# Tuning a minibinder against a Vibrio cytolysin secretion protein

The starting design is an 82-residue minibinder lying across strands, loops and helices of a Vibrio cytolysin secretion protein, possibly just one domain of it.

Target: MLNNKNRNVGRLTVLCCLFAANTFADVQILGSESELSQTIADQYQQNVTLFNGQLNSNDVLYVNVGTATDDEITQAKSHIISGSTVVIDLTQIAGDDARLDWSQKLTGLGLSAPVVVTGVYQGDALVNAIVSDVTDENDNPINDPQAELESVKLSLTHALDRFQSEGK

Starting binder: MSPLFPRATIPIRLLPGTGRVSVYIDFYEDVANMTKEELEEAYERMERILRRLMRKSPDEELRERVLREFRELMREELAKAQ

In silico complex, binder last:
């Protein structure tokens, strides 16, 4: 007498859906990848993908302004206006005046920052300037490009933590 | 690698498009470990940086509102540091 024949069969149906569900946010890219786009992906265990035309609420749009095409810039501006979380990488833009002009055009607020993060936080549109300045304890600049890059990486991840936490 | 000396890295947040301005400071480390003097120096440094970032910003009224909000934030935070 075999009454054990159907207990285990009813439990096999769930496994196929696990590979189709992506519950993690993505870093989608306009322009070229950089150390900054990789830092974002590493910090949040996200996949880095080329922009696919749609952003989920937990996605980050990374825009490398120095390498983006005019069409990519237009797409980036559309997403900034709609309140998506956008990292505007100006590090490859030479000079404070050019960086200020770019941030003015993309966000409506001219800032000579190397990186600007925009998004919605608690119903408000924010423009977040990322500080890169590195000084000694006497407030003297340490003119070290690698130290400045590390400062940008740390400040960027702190800024994004607020958007990611609240967007969930 | 050269030594780094920011005890706090402060991203500056501005709220355009609503006619409102709010400034936030995100310290990289917990400010509870700073003395009042260290905290004041950090805020003064961030004010100089913010003023530099906005130096040529074309909307002078907005720039002055941002700087005023930052100074008010600084005053409020230093009052708590006792």

Residues numbered above 82 belong to the target throughout. The binder's first helix rests I49 on V131, with R48 and R52 forming salt bridges to D139 and D133. Binder L14 and L62 contact L109, while Y28 and D26 meet a target helix at L154, H158 and R162.

All structures and binding changes here come from computation, not experiment.

## 1. M1Y and I10Q

This variant comes out level with the starting design in the prediction, so neither edit is kept. Y1 reaches target A147, where methionine had no stable partner, while Q10 gives up isoleucine's faint contact with A129 and V131. The changes may be minor or may cancel.

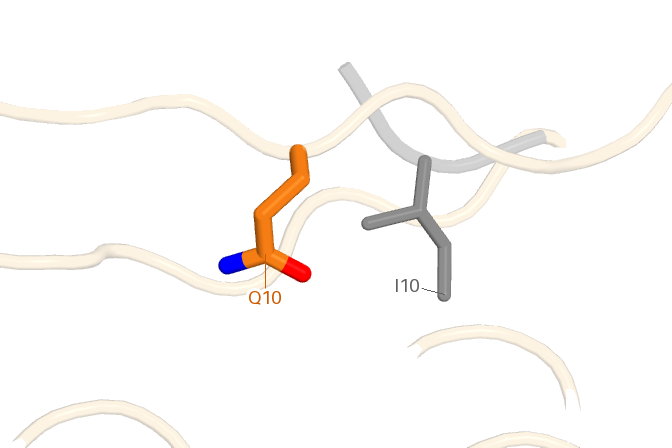
I10Q with the old binder overlaid on the new pose: old side chain gray, new one orange, and no target residue (otherwise blue) near enough to draw. Here and below, any dashes link polar atoms that lie close in one sampled model; the text goes by what most predictions agree on, which may be fewer bonds.

## 2. Y28H

Y28H comes out far ahead in the prediction and becomes the current lead. Tyrosine in this loop lay against target L154 and H158; histidine lies against S155 and H158. The binder also shifts, so L4 makes a backbone hydrogen bond with T135 and F5 settles on V134 and E150. The smaller, polar ring may allow a better overall seating.

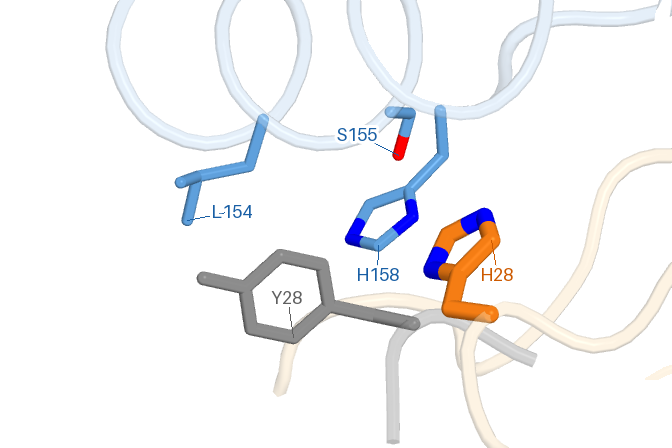
Y28H with target L154, S155 and H158.

## 3. L4F and R48Y

The prediction puts this pair behind the current lead, and it is dropped. F4 keeps the backbone bond to target T135 but loses leucine's packing against D136 and E137. On the first helix, Y48 only grazes D133, where arginine paired with D139. Aromatic rings seem poorly matched to this acidic loop, though either edit could be responsible.

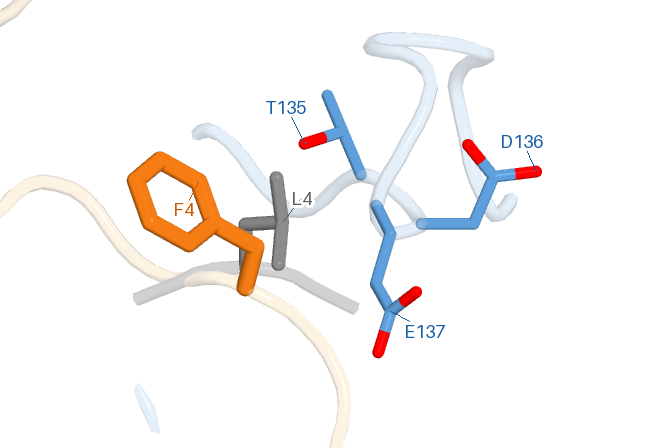
L4F with target T135, D136 and E137.

## 4. L4R and R13N

Together these come out ahead in the prediction, and both enter the current lead. R4 retains leucine's contacts, adding a hydrogen bond to the target's E137 backbone and a salt bridge to D139. A long, positive side chain is a natural partner for that acidic loop.

In the binder's first strand, N13 trades arginine's salt bridge with D124 for hydrogen bonds to D124 and the A125 backbone, and also packs against L126. Binder Y24 gains contact with L126 too. Either edit could supply the benefit.

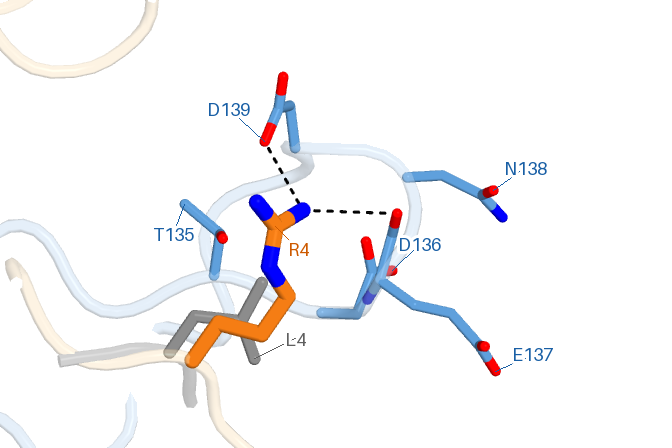
L4R with the target loop from T135 to D139.

## 5. S2N and Y24T

This variant falls behind the current lead in the prediction. Position 2 only brushes target T135 to E137 with either side chain. Y24, however, hydrogen-bonded to D124 and lay across L126 and R162, whereas threonine hardly reaches R162. Binder T9 and I10 also lose their hydrogen bonds to N128. Position 24 looks the likelier cause, but the pair cannot establish that.

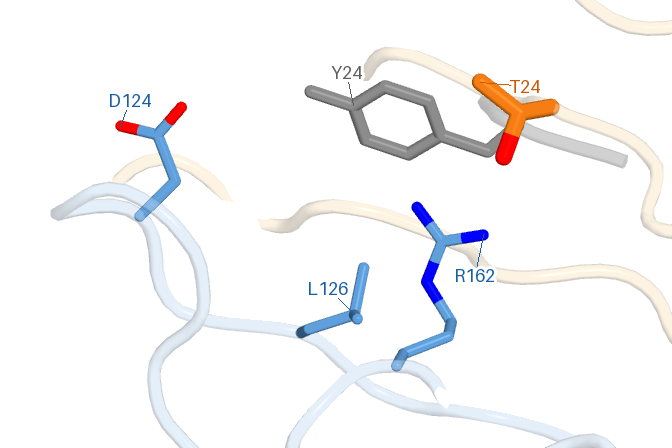
Y24T with target D124, L126 and R162.

## 6. Y24N

Y24N alone comes out behind in the prediction. Asparagine loses the tyrosine's contacts with target D124 and L126 and just skims R162. Binder N13 also loses its hydrogen bonds to D124 and A125. Polarity alone is apparently insufficient: tyrosine offers a broad ring for packing and holds its hydroxyl far enough out to reach the aspartate.

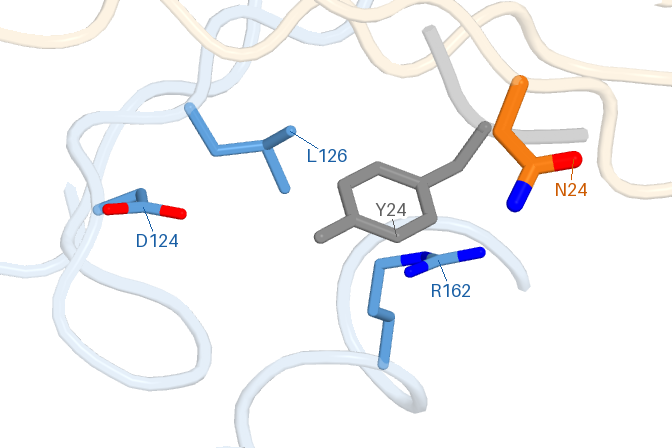
Y24N with target D124, L126 and R162.

## 7. L14Q

The prediction leaves L14Q about even with the current lead, which keeps leucine. L14, in the first strand, packed against target L109 and paired its backbone with A125. Glutamine makes only glancing contact there and with G108. The contacts don't explain why that loss costs so little.

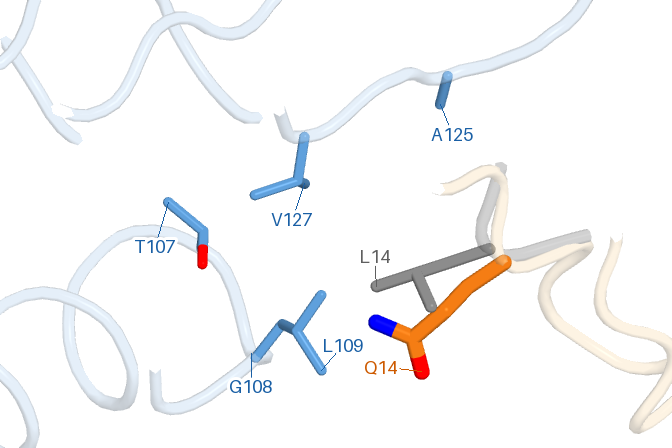
L14Q with target T107, G108, L109, A125 and V127.

## 8. H28F and P58M

These edits come out far behind in the prediction. F28 loses histidine's contacts with target S155 and H158, and M58 loses proline's contact with Q104; neither finds a steady replacement. The binder shifts, with P6 leaving V131 and T9 leaving N128 and S155. Larger hydrophobic side chains may disturb the seating, but the blame cannot be divided.

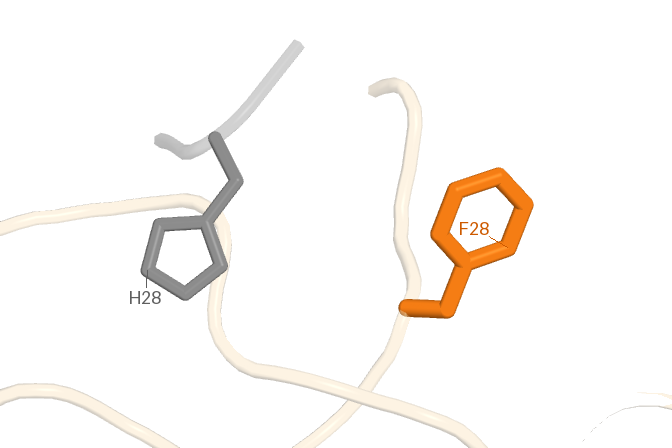
H28F with the old binder overlaid on the new pose and no target residue within drawing range.

## 9. R4L and P11L

In the prediction, this combination lands behind the current lead. Restoring L4 removes the salt bridge to target D139 and the hydrogen bond to E137. L11 contacts N128 and R162, where proline contacted L126 and N128, and neighboring T9 and I10 lose their bonds to N128. Lost charge pairing and a looser loop are both plausible causes.

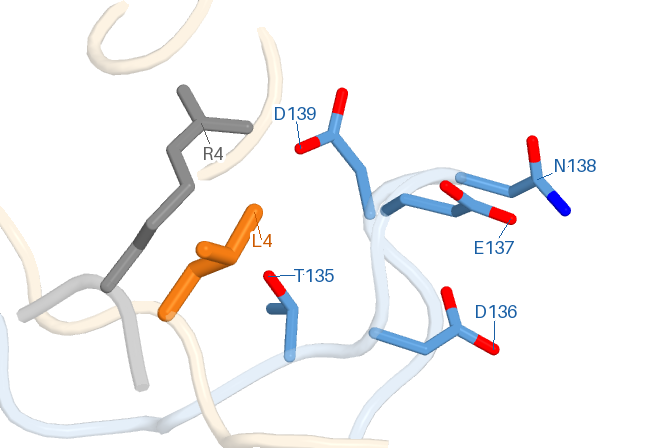
R4L with the target loop from T135 to D139.

## 10. L15F and D26E

This variant comes out far behind in the prediction. F15 loses leucine's marginal contact with target D124. E26 keeps aspartate's salt bridge to R162 and gains much more, including hydrogen bonds to N128 and H158 and backbone pairing with A129 and V131. But the binder has moved, and T9 and I10 no longer bond to N128. A richly connected residue evidently need not mean a better interface.

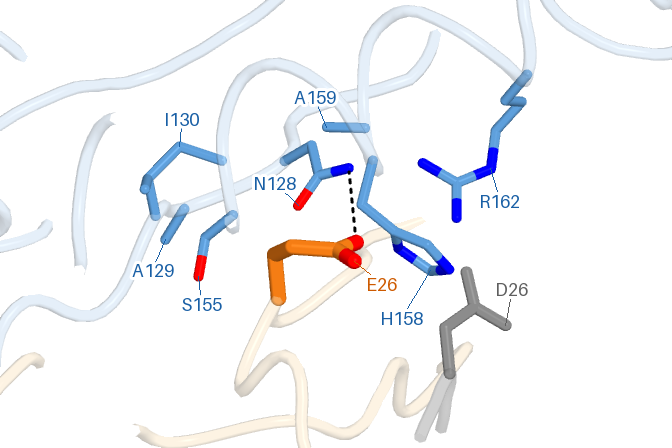
D26E with the old binder overlaid on the new pose, showing target N128 to I130, S155, H158, A159 and R162.

## 11. P58T

P58T ends up behind in the prediction. Proline, in the loop between the binder's helices, rested on target Q104; threonine has no lasting contact. Adjacent S57 also loses its hydrogen bond to the G110 backbone, suggesting that proline's rigidity helps position the loop.

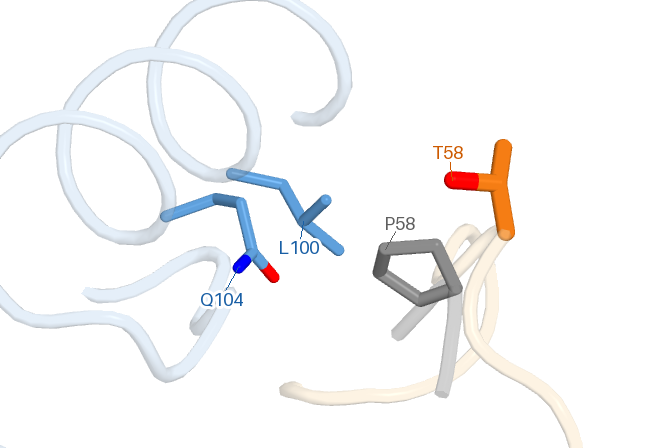
P58T with target L100 and Q104.

## 12. S2A and P6Y

The prediction places this pair far behind the current lead. Position 2 remains at the fringe of the interface. P6 sat against target V131 and D133, which tyrosine scarcely touches, and the T9 and I10 bonds to N128 disappear. The compact proline probably helps shape this loop, although its effect is not isolated.

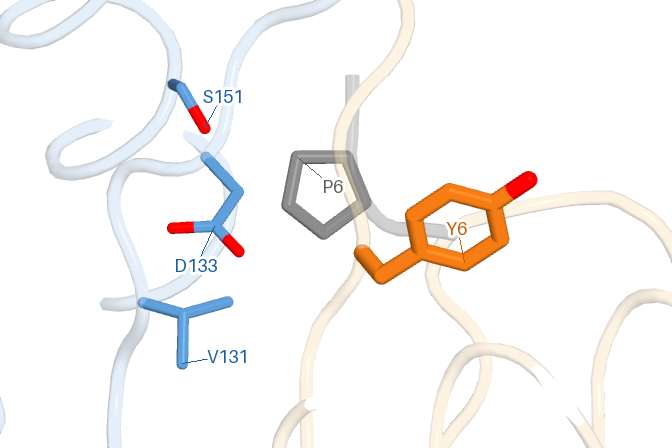
P6Y with target V131, D133 and S151.

## 13. P6Q and Y24R

These two come out far behind in the prediction. Q6 largely loses proline's packing on target V131 and D133. R24 forms a salt bridge to D124 but gives up tyrosine's packing on L126 and R162, and binder I10 and P11 lose contacts with N128. The added charge pairing apparently cannot offset the combined losses.

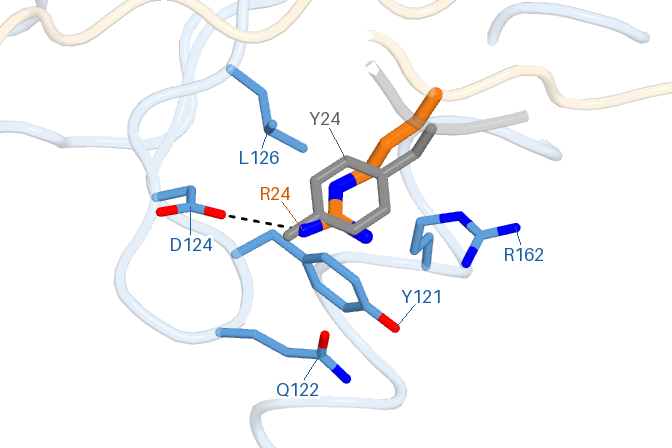
Y24R with target Y121, Q122, D124, L126 and R162.

## 14. R52E

Reversing this charge comes out behind in the prediction. R52, on the first helix, formed a salt bridge with target D133; glutamate only brushes S112. The likely cost is the broken ion pair, perhaps with repulsion from the aspartate.

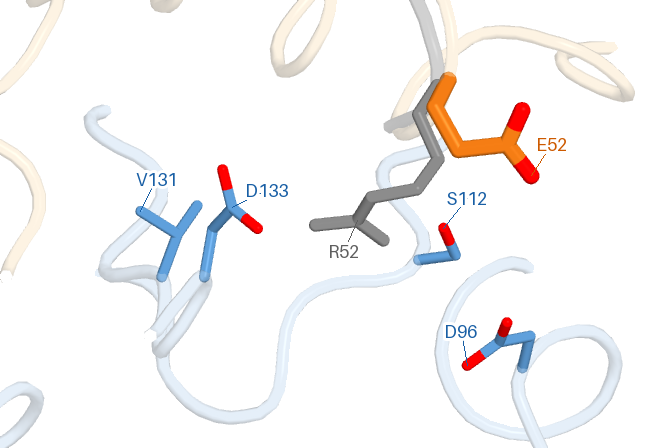
R52E with target D96, S112, V131 and D133.

## 15. P3M and I12D

This variant comes out far behind in the prediction. M3 loses proline's light contacts with target V134, T135 and I142. I12 packed against L109 and paired its backbone with V127; aspartate does neither, and the binder adopts a different pose. A charged residue with low strand propensity seems ill suited here, though P3M may contribute.

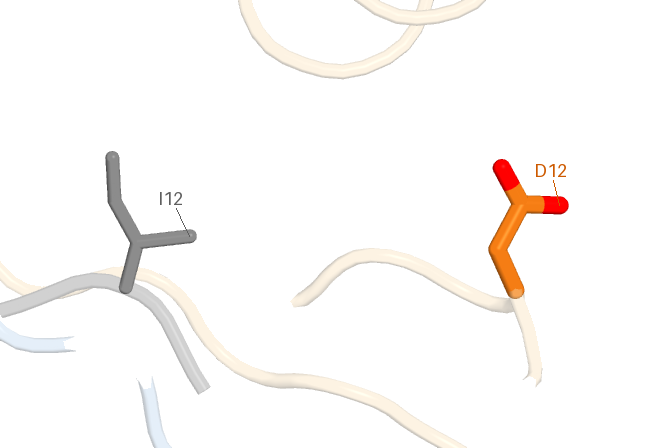
I12D with the old binder overlaid on the new pose and no target residue close enough to show.

## What this target wants

The best design is variant 4, carrying Y28H, L4R and R13N. It comes out far ahead of the start in the prediction, with a confidently modelled interface.

Final binder: MSPRFPRATIPINLLPGTGRVSVYIDFHEDVANMTKEELEEAYERMERILRRLMRKSPDEELRERVLREFRELMREELAKAQ

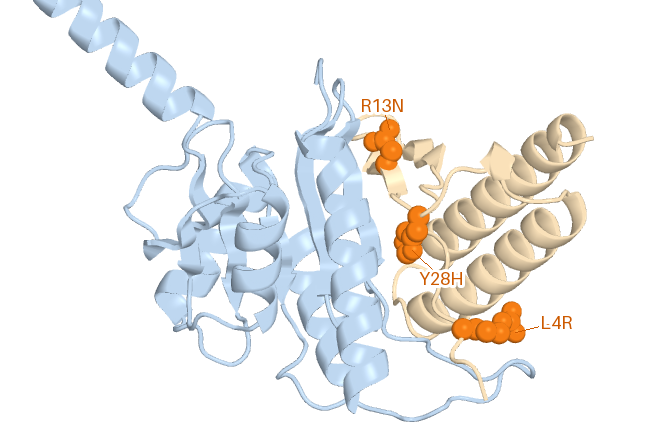
The final complex, with the target pale blue, the binder pale orange and the changed side chains as orange spheres.

The predictions favor positive side chains facing the target's acidic loop: R52 at D133 and, on evidence from paired edits, R4 and R48 at D139. They prefer histidine to tyrosine at binder position 28, beside target S155 and H158. At position 24 they favor tyrosine, spanning D124, L126 and R162, and at 58 a proline against Q104.

The favored pose also runs binder T9 to N13 along the target's D124 to N128, with hydrophobic I12 against L109 and N13 supplying hydrogen bonds. P6 on V131 and D26 at R162 look worth keeping, though neither was changed alone. Position 14 tolerates glutamine.

The predictions argue against a negative charge facing D133, short side chains at 24, replacing the interface prolines, and gaining local contacts at the expense of the binder's hold on N128.